The binder covered a largely helical, methionine-rich surface on a DUF2267 domain-containing protein from Hyphomicrobiales. The patch is mostly nonpolar, with glycines that leave room for incoming side chains and a few polar groups along its edge. All structures and binding outcomes here are computer predictions, and none was measured.

Target sequence: MDNVIARVATAANLSPEVARKTVALIADFIQREASEEAVKDLWEKAPELHAIVASGDRTGGEGMGFGLKGLMGIATGAMGGGGLMALGGELMGLGLSMDQIQTSGREVFAYAREVAGDQIIGEIAASIPGISQFI

Starting 77-residue minibinder: SFADFLLKNSLKAIDTTDRDAPAFAYFIKMYLKVLETYSGYTPKEKREKAETLLEHAKRKGASEELIKEIEDFLAAN

The binder met this surface with its first two helices and the adjoining loops. In what follows, residues numbered below 40 are the binder's, and those above 60 are the target's.

## Trial 1: Tyr26Ala

Swapping Tyr26 for alanine in the second helix was predicted to strengthen binding. The tyrosine had rested against the target's Phe66, whereas the alanine touched Leu71. Elsewhere, Phe27 gained contact with Met79 and Ala3 with Met98, suggesting that removing the ring let the binder settle closer. This design became the current lead.

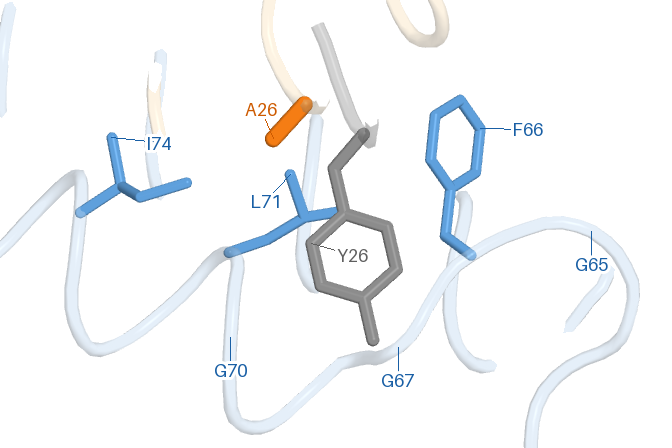
Tyr26Ala near the target's Phe66, Leu71 and Ile74, with the old side chain in gray, the new one in orange and target residues in blue. Throughout, dashed lines are the polar contacts of just the one model drawn; the discussion ignores those that don't recur across predictions.

## Trial 2: Val34Ala and Ser39Asn

Val34Ala together with Ser39Asn was computed to be unfavorable. Ala34 still touched the target's Met98, and Asn39 preserved the serine's hydrogen bonding to Asp99 while adding some packing. However, the newly gained Ala3 and Phe27 contacts disappeared, as did a main-chain hydrogen bond between Thr37 and Asp99. Neither swap was kept.

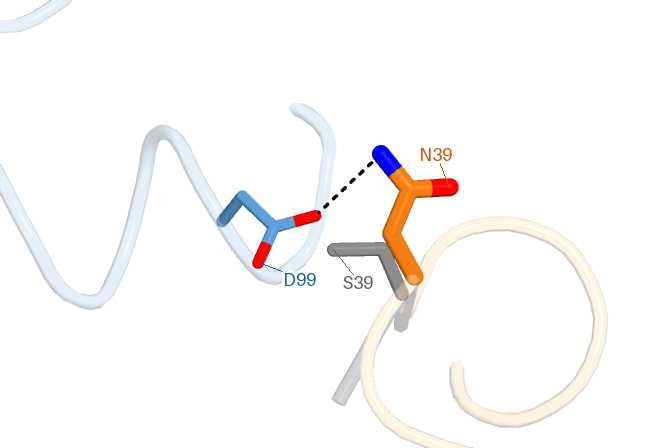
Ser39Asn beside the target's Asp99.

## Trial 3: Ala13Met, Ala21Ser and Lys33His

The combination of Ala13Met, Ala21Ser and Lys33His was expected to enhance affinity. His33 lay against the target's Met92, as the lysine had, and added a hydrogen bond to the backbone of Leu96. Position 13 exchanged Met79 for Met85, while position 21 made no lasting contact in either form. The new hydrogen bond may have helped, though the swaps were not separated. All three entered the current lead.

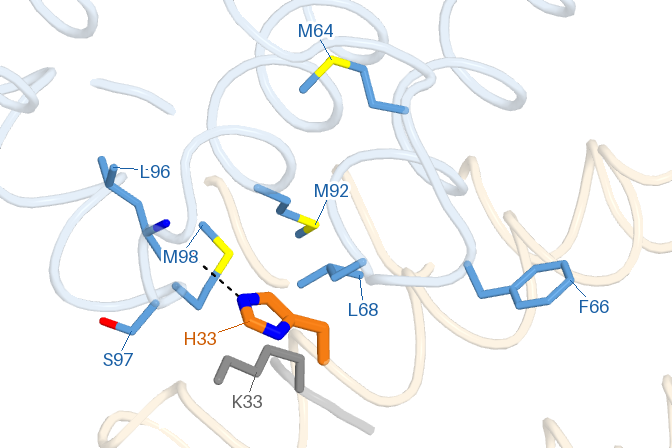
Lys33His with the target's Leu68, Met92 and Leu96.

## Trial 4: Met30Ile

With Met30Ile, predicted binding was weaker. Isoleucine touched the same target residues, Met72 and Met92, but the binder's Met13 lost its contact with Met85. A shorter, branched side chain may fit between these methionines less well than a flexible one. Met30 stayed.

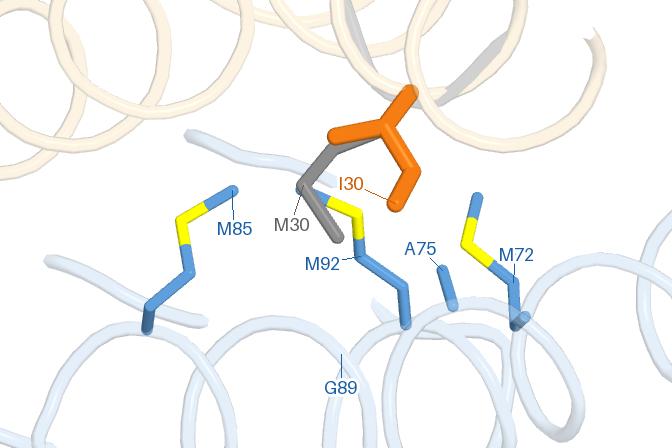
Met30Ile among the target's Met72, Met85 and Met92.

## Trial 5: Phe2Met, Phe5Ala and Met13Tyr

Phe2Met, Phe5Ala and Met13Tyr together were expected to reduce affinity. Met2 retained much of the phenylalanine's nonpolar pocket but lost Gly88 and the backbone hydrogen bonds to Gln102 and Gln133. Ala5 gave up the packing against Leu84, Met85 and Gln133, and Ser1 lost its bond to Gln133. Tyr13 added Met79, apparently too little to offset a looser N-terminus. The set was dropped.

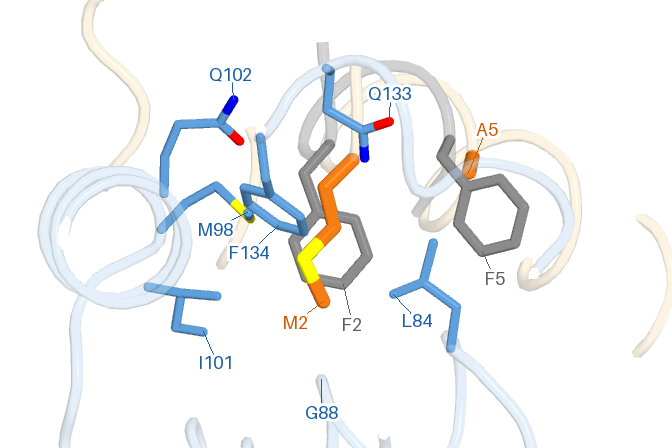
Phe2Met and Phe5Ala near the target's Leu84, Met98, Ile101, Gln133 and Phe134.

## Trial 6: Leu6Met and Lys29Tyr

Pairing Leu6Met with Lys29Tyr was computed to be favorable. Leu6 had touched Met85 and Met98; the methionine kept Met85 and reached Gly88 and Met92 instead, plausibly using the space over the glycine. Tyr29 offered the target's Leu71 a ring in place of a charged chain. Ala26 gained Ile74, while Ala3 lost Met98. Either swap could have been responsible, and both joined the current lead.

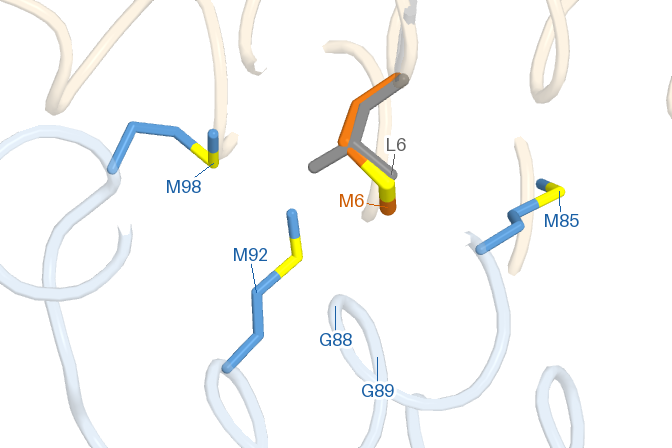
Leu6Met with the target's Met85, Gly88, Met92 and Met98.

## Trial 7: Thr37Asp

Thr37Asp was predicted to weaken binding sharply. Aspartate kept the threonine's contact with Ser97 and its hydrogen bond to the backbone of Met98, but lost the main-chain bond to Asp99. Contacts with Gln133 also rearranged at the distant N-terminus. The threonine's shape may set the register against this target segment, and a negative charge near Asp99 could add repulsion. Thr37 was retained.

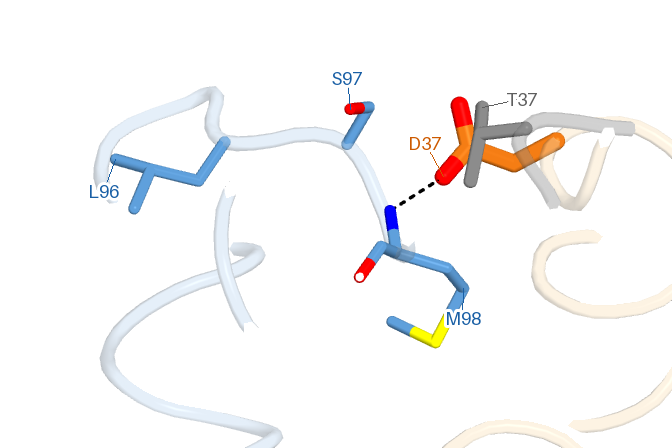
Thr37Asp alongside the target's Leu96, Ser97 and Met98.

## Trial 8: Phe5Tyr, Ala23Val and Tyr38Thr

Predicted binding was weaker with Phe5Tyr, Ala23Val and Tyr38Thr. Tyr5 kept the phenylalanine's partners, and Val23 made firmer contact with the target's Ala78. Thr38, however, only grazed Met98, which the tyrosine had covered. Met13 also lost Met85, and Pro22 lost Ile74. The reduced nonpolar packing could explain the result, and the current lead stood.

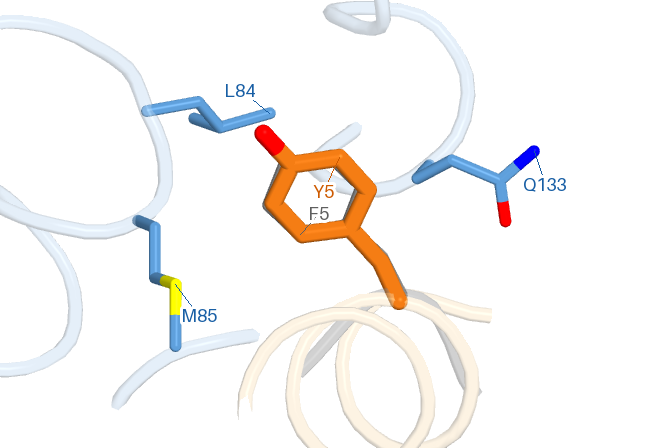
Phe5Tyr against the target's Leu84, Met85 and Gln133.

## Trial 9: His33Met and Val34Met

His33Met with Val34Met was computed to be strongly unfavorable. Met33 still lay against Leu68 and Met92, but its side chain could not replace the histidine's hydrogen bond to Leu96. Met34 reached Met92 as well as Met98, while the binder's Met6 lost Met92. The missing polar anchor, crowding around Met92, or both may have mattered. The pair was discarded.

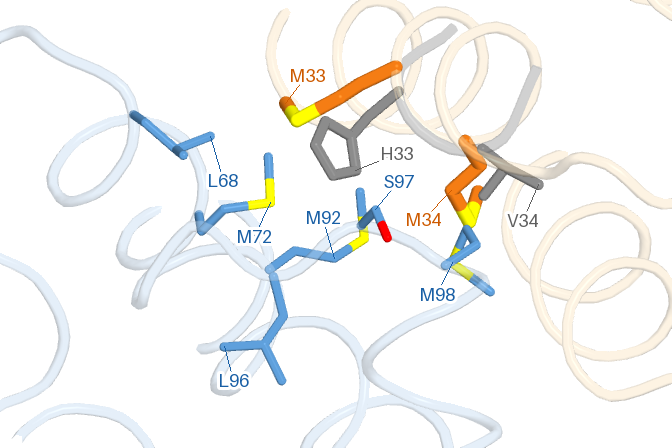
His33Met and Val34Met near the target's Leu68, Met92, Leu96 and Met98.

## Trial 10: Ala3Phe, Ala26Leu and Tyr38Ile

Ala3Phe, Ala26Leu and Tyr38Ile were expected to reduce affinity greatly. No reliable bound arrangement emerged, so the new contacts could not be read. Ala26 had been nestled against the target's Leu71, Ile74 and Ala75, and a leucine might reintroduce the bulk removed in the first trial. The other swaps, both beside Met98, could also have contributed. None was adopted.

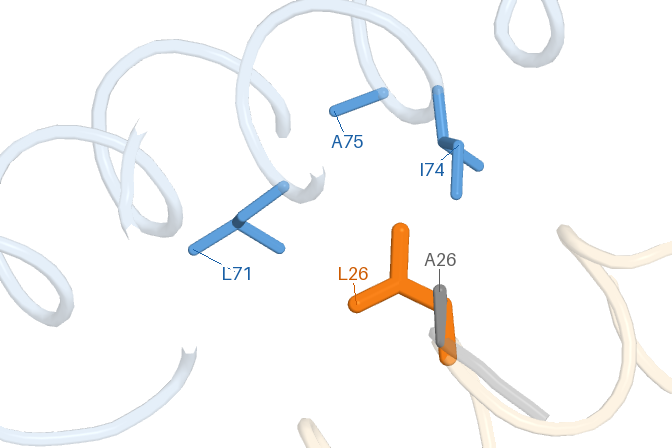
Ala26Leu with the target's Leu71, Ile74 and Ala75.

## Trial 11: Asn9Phe, Thr37Val and Tyr38Leu

With Asn9Phe, Thr37Val and Tyr38Leu, predicted binding was much weaker. The binder's placement was too uncertain to assign contacts. Previously, Asn9 had touched Met85, Tyr38 had covered Met98, and Thr37 had hydrogen-bonded to the target's backbone. Valine lacks the threonine's hydroxyl, but no single cause could be identified. The current lead was unchanged.

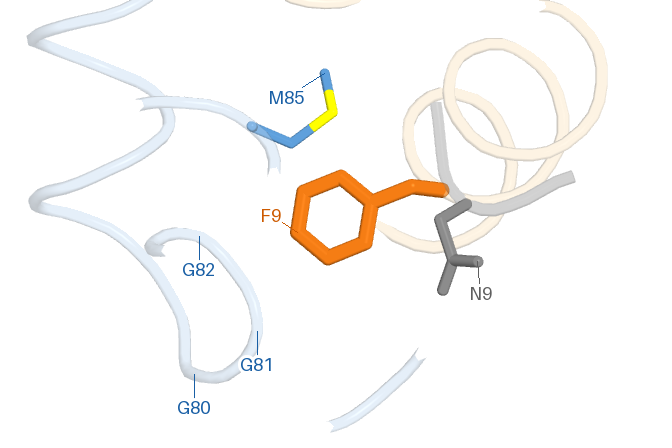
Asn9Phe near the target's Gly80, Gly81, Gly82 and Met85.

## Trial 12: Val34Ala

Val34Ala alone was computed to be roughly neutral. Alanine touched the target's Met98 just as valine had, so the extra methyl groups seemed to add little. This points toward Ser39Asn as the liability in the second trial, although the surrounding sequence had since changed. Val34 remained.

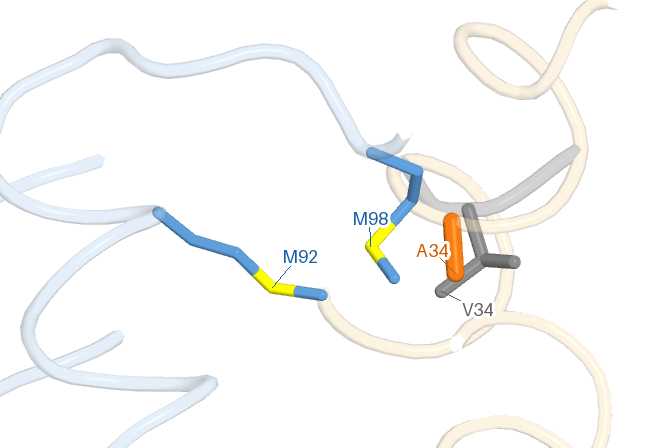
Val34Ala beside the target's Met92 and Met98.

## Trial 13: Phe2Gln

Phe2Gln was predicted to weaken binding greatly. The phenylalanine had filled a pocket lined by Leu84, Gly88, Met98, Ile101 and Phe134. Glutamine touched only Gln102, Gln133 and Phe134, and the backbone hydrogen bonds from the binder's first two residues were lost. A polar amide was probably a poor substitute for a buried ring, and Phe2 stayed.

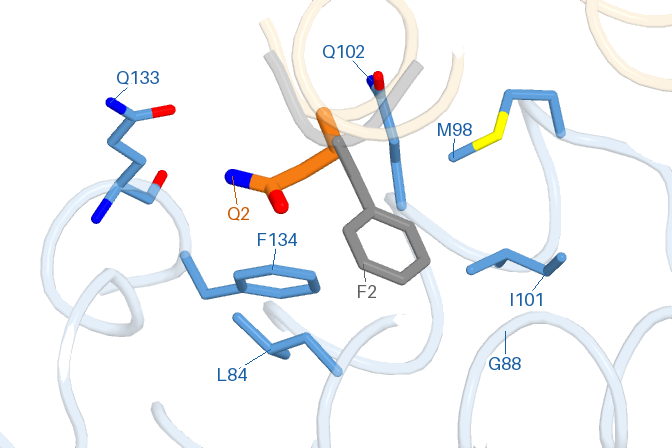
Phe2Gln among the target's Leu84, Met98, Ile101, Gln102, Gln133 and Phe134.

## Trial 14: Met30Val

Met30Val was expected to reduce affinity. Valine still touched the target's Met72 and Met92, so the contacts alone did not explain the loss. Taken with the isoleucine result, it suggested that methionine's length and flexibility suit this site better than branching close to the backbone. The swap was not kept.

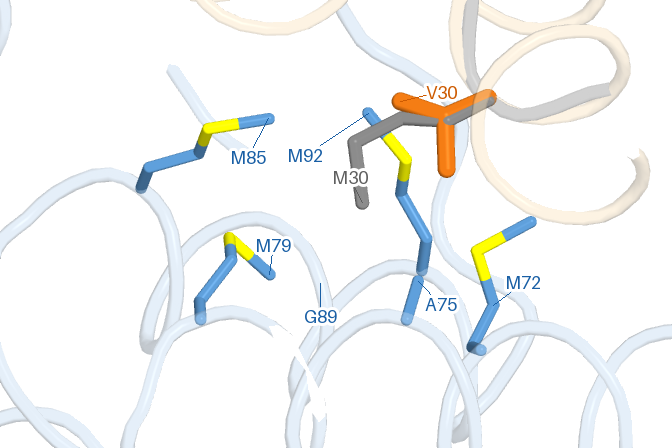
Met30Val with the target's Met72, Ala75 and Met92.

## Trial 15: Phe27Tyr, Thr37Ser and Tyr38Leu

Together, Phe27Tyr, Thr37Ser and Tyr38Leu were computed to be highly unfavorable. Tyr27 gained a hydrogen bond to the backbone of Ala75 but surrendered packing against Ala78 and Met79. Leu38 still touched Met98. Ser37, like aspartate earlier, lost the main-chain bond to Asp99, with similar rearrangements around Gln133. That echo hints that threonine's shape matters beyond its hydroxyl, though the swaps were not isolated. The current lead held.

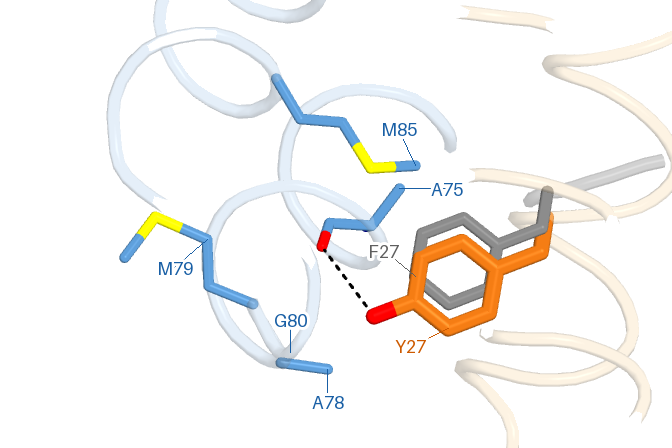
Phe27Tyr against the target's Ala75, Ala78, Met79 and Met85.

## Trial 16: Phe2Tyr and Thr37Asp

Predicted binding was far weaker with Phe2Tyr and Thr37Asp. Tyr2 occupied the same pocket and added hydrogen bonds to the backbone of Leu84 and Gly88, but the N-terminal bonds to Gln133 vanished. Asp37 again lost the link to Asp99, and His33 lost its bond to Leu96. Thr37Asp alone had already carried a large predicted penalty, so the tyrosine's own effect remained unclear. Neither was carried forward.

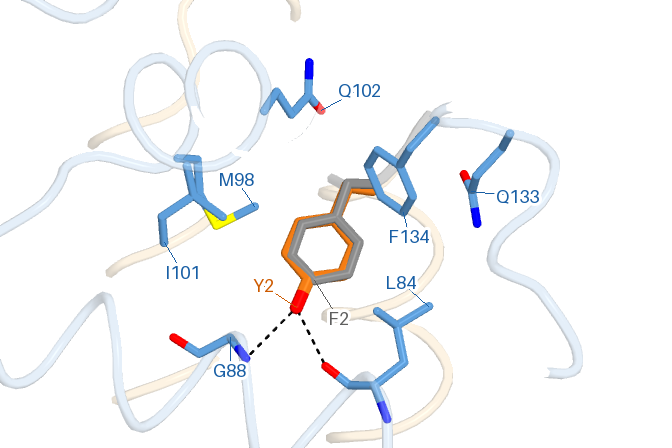
Phe2Tyr near the target's Leu84, Gly88, Met98, Ile101 and Phe134.

## Trial 17: Met6Leu, Ser21Pro and His33Lys

Met6Leu, Ser21Pro and His33Lys were predicted to weaken binding substantially. Leu6 returned to Met98, giving up Gly88 and Met92, and Lys33 kept the histidine's packing without its hydrogen bond to Leu96. Pro21, like the serine, had no persistent target contact. The result was consistent with Met6 and His33 being useful, although proline could have altered the binder's loop. These swaps were left out.

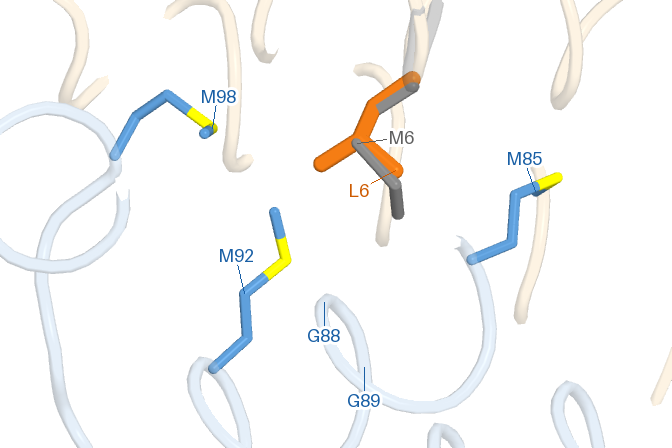
Met6Leu with the target's Met85, Gly88, Met92 and Met98.

## The final design

The best design came from the sixth trial and carried Leu6Met, Ala13Met, Ala21Ser, Tyr26Ala, Lys29Tyr and Lys33His. Its predicted binding was far stronger than that of the starting design, and its interface was modelled with confidence.

Final sequence: SFADFMLKNSLKMIDTTDRDSPAFAAFIYMYLHVLETYSGYTPKEKREKAETLLEHAKRKGASEELIKEIEDFLAAN

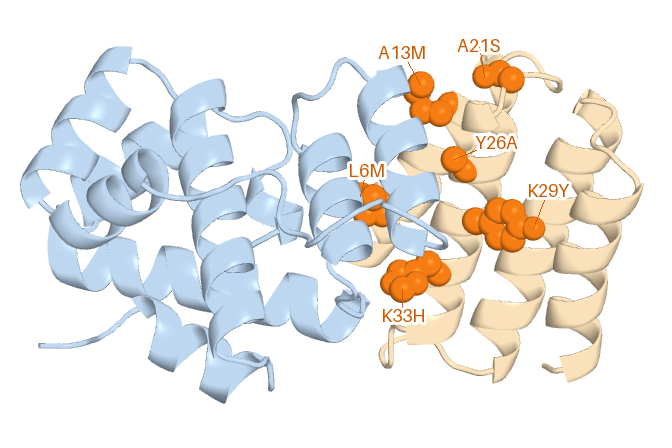
The final complex, with the target in pale blue, the binder in pale orange and side chains that differ from the start as orange spheres.

## What this target wants

The predictions favor a nonpolar core with precisely placed hydrogen bonds at its edge. On the binder's first helix, Phe2 filled the pocket around the target's Leu84, Ile101 and Phe134, while Phe5, Met6 and Met13 gathered around Met85. On the second, they favor a small residue at 26, facing Leu71 and Ile74, and a flexible methionine at 30, between Met72 and Met92. Phe27 and Tyr29 supplied aromatic packing, though neither was tested alone. Along the target's Leu96 to Asp99 stretch, the preferred arrangement had His33, Thr37 and Ser39 making hydrogen bonds, with Tyr38 covering Met98. Position 34 tolerated either valine or alanine.

The predictions argue against glutamine at 2, bulk at 26, isoleucine or valine at 30, and aspartate at 37. Every variant that replaced His33, Thr37 or Tyr38 was computed to bind more weakly, usually with other swaps present, and extra contacts elsewhere did not rescue those that disturbed the hydrogen bonds along this edge.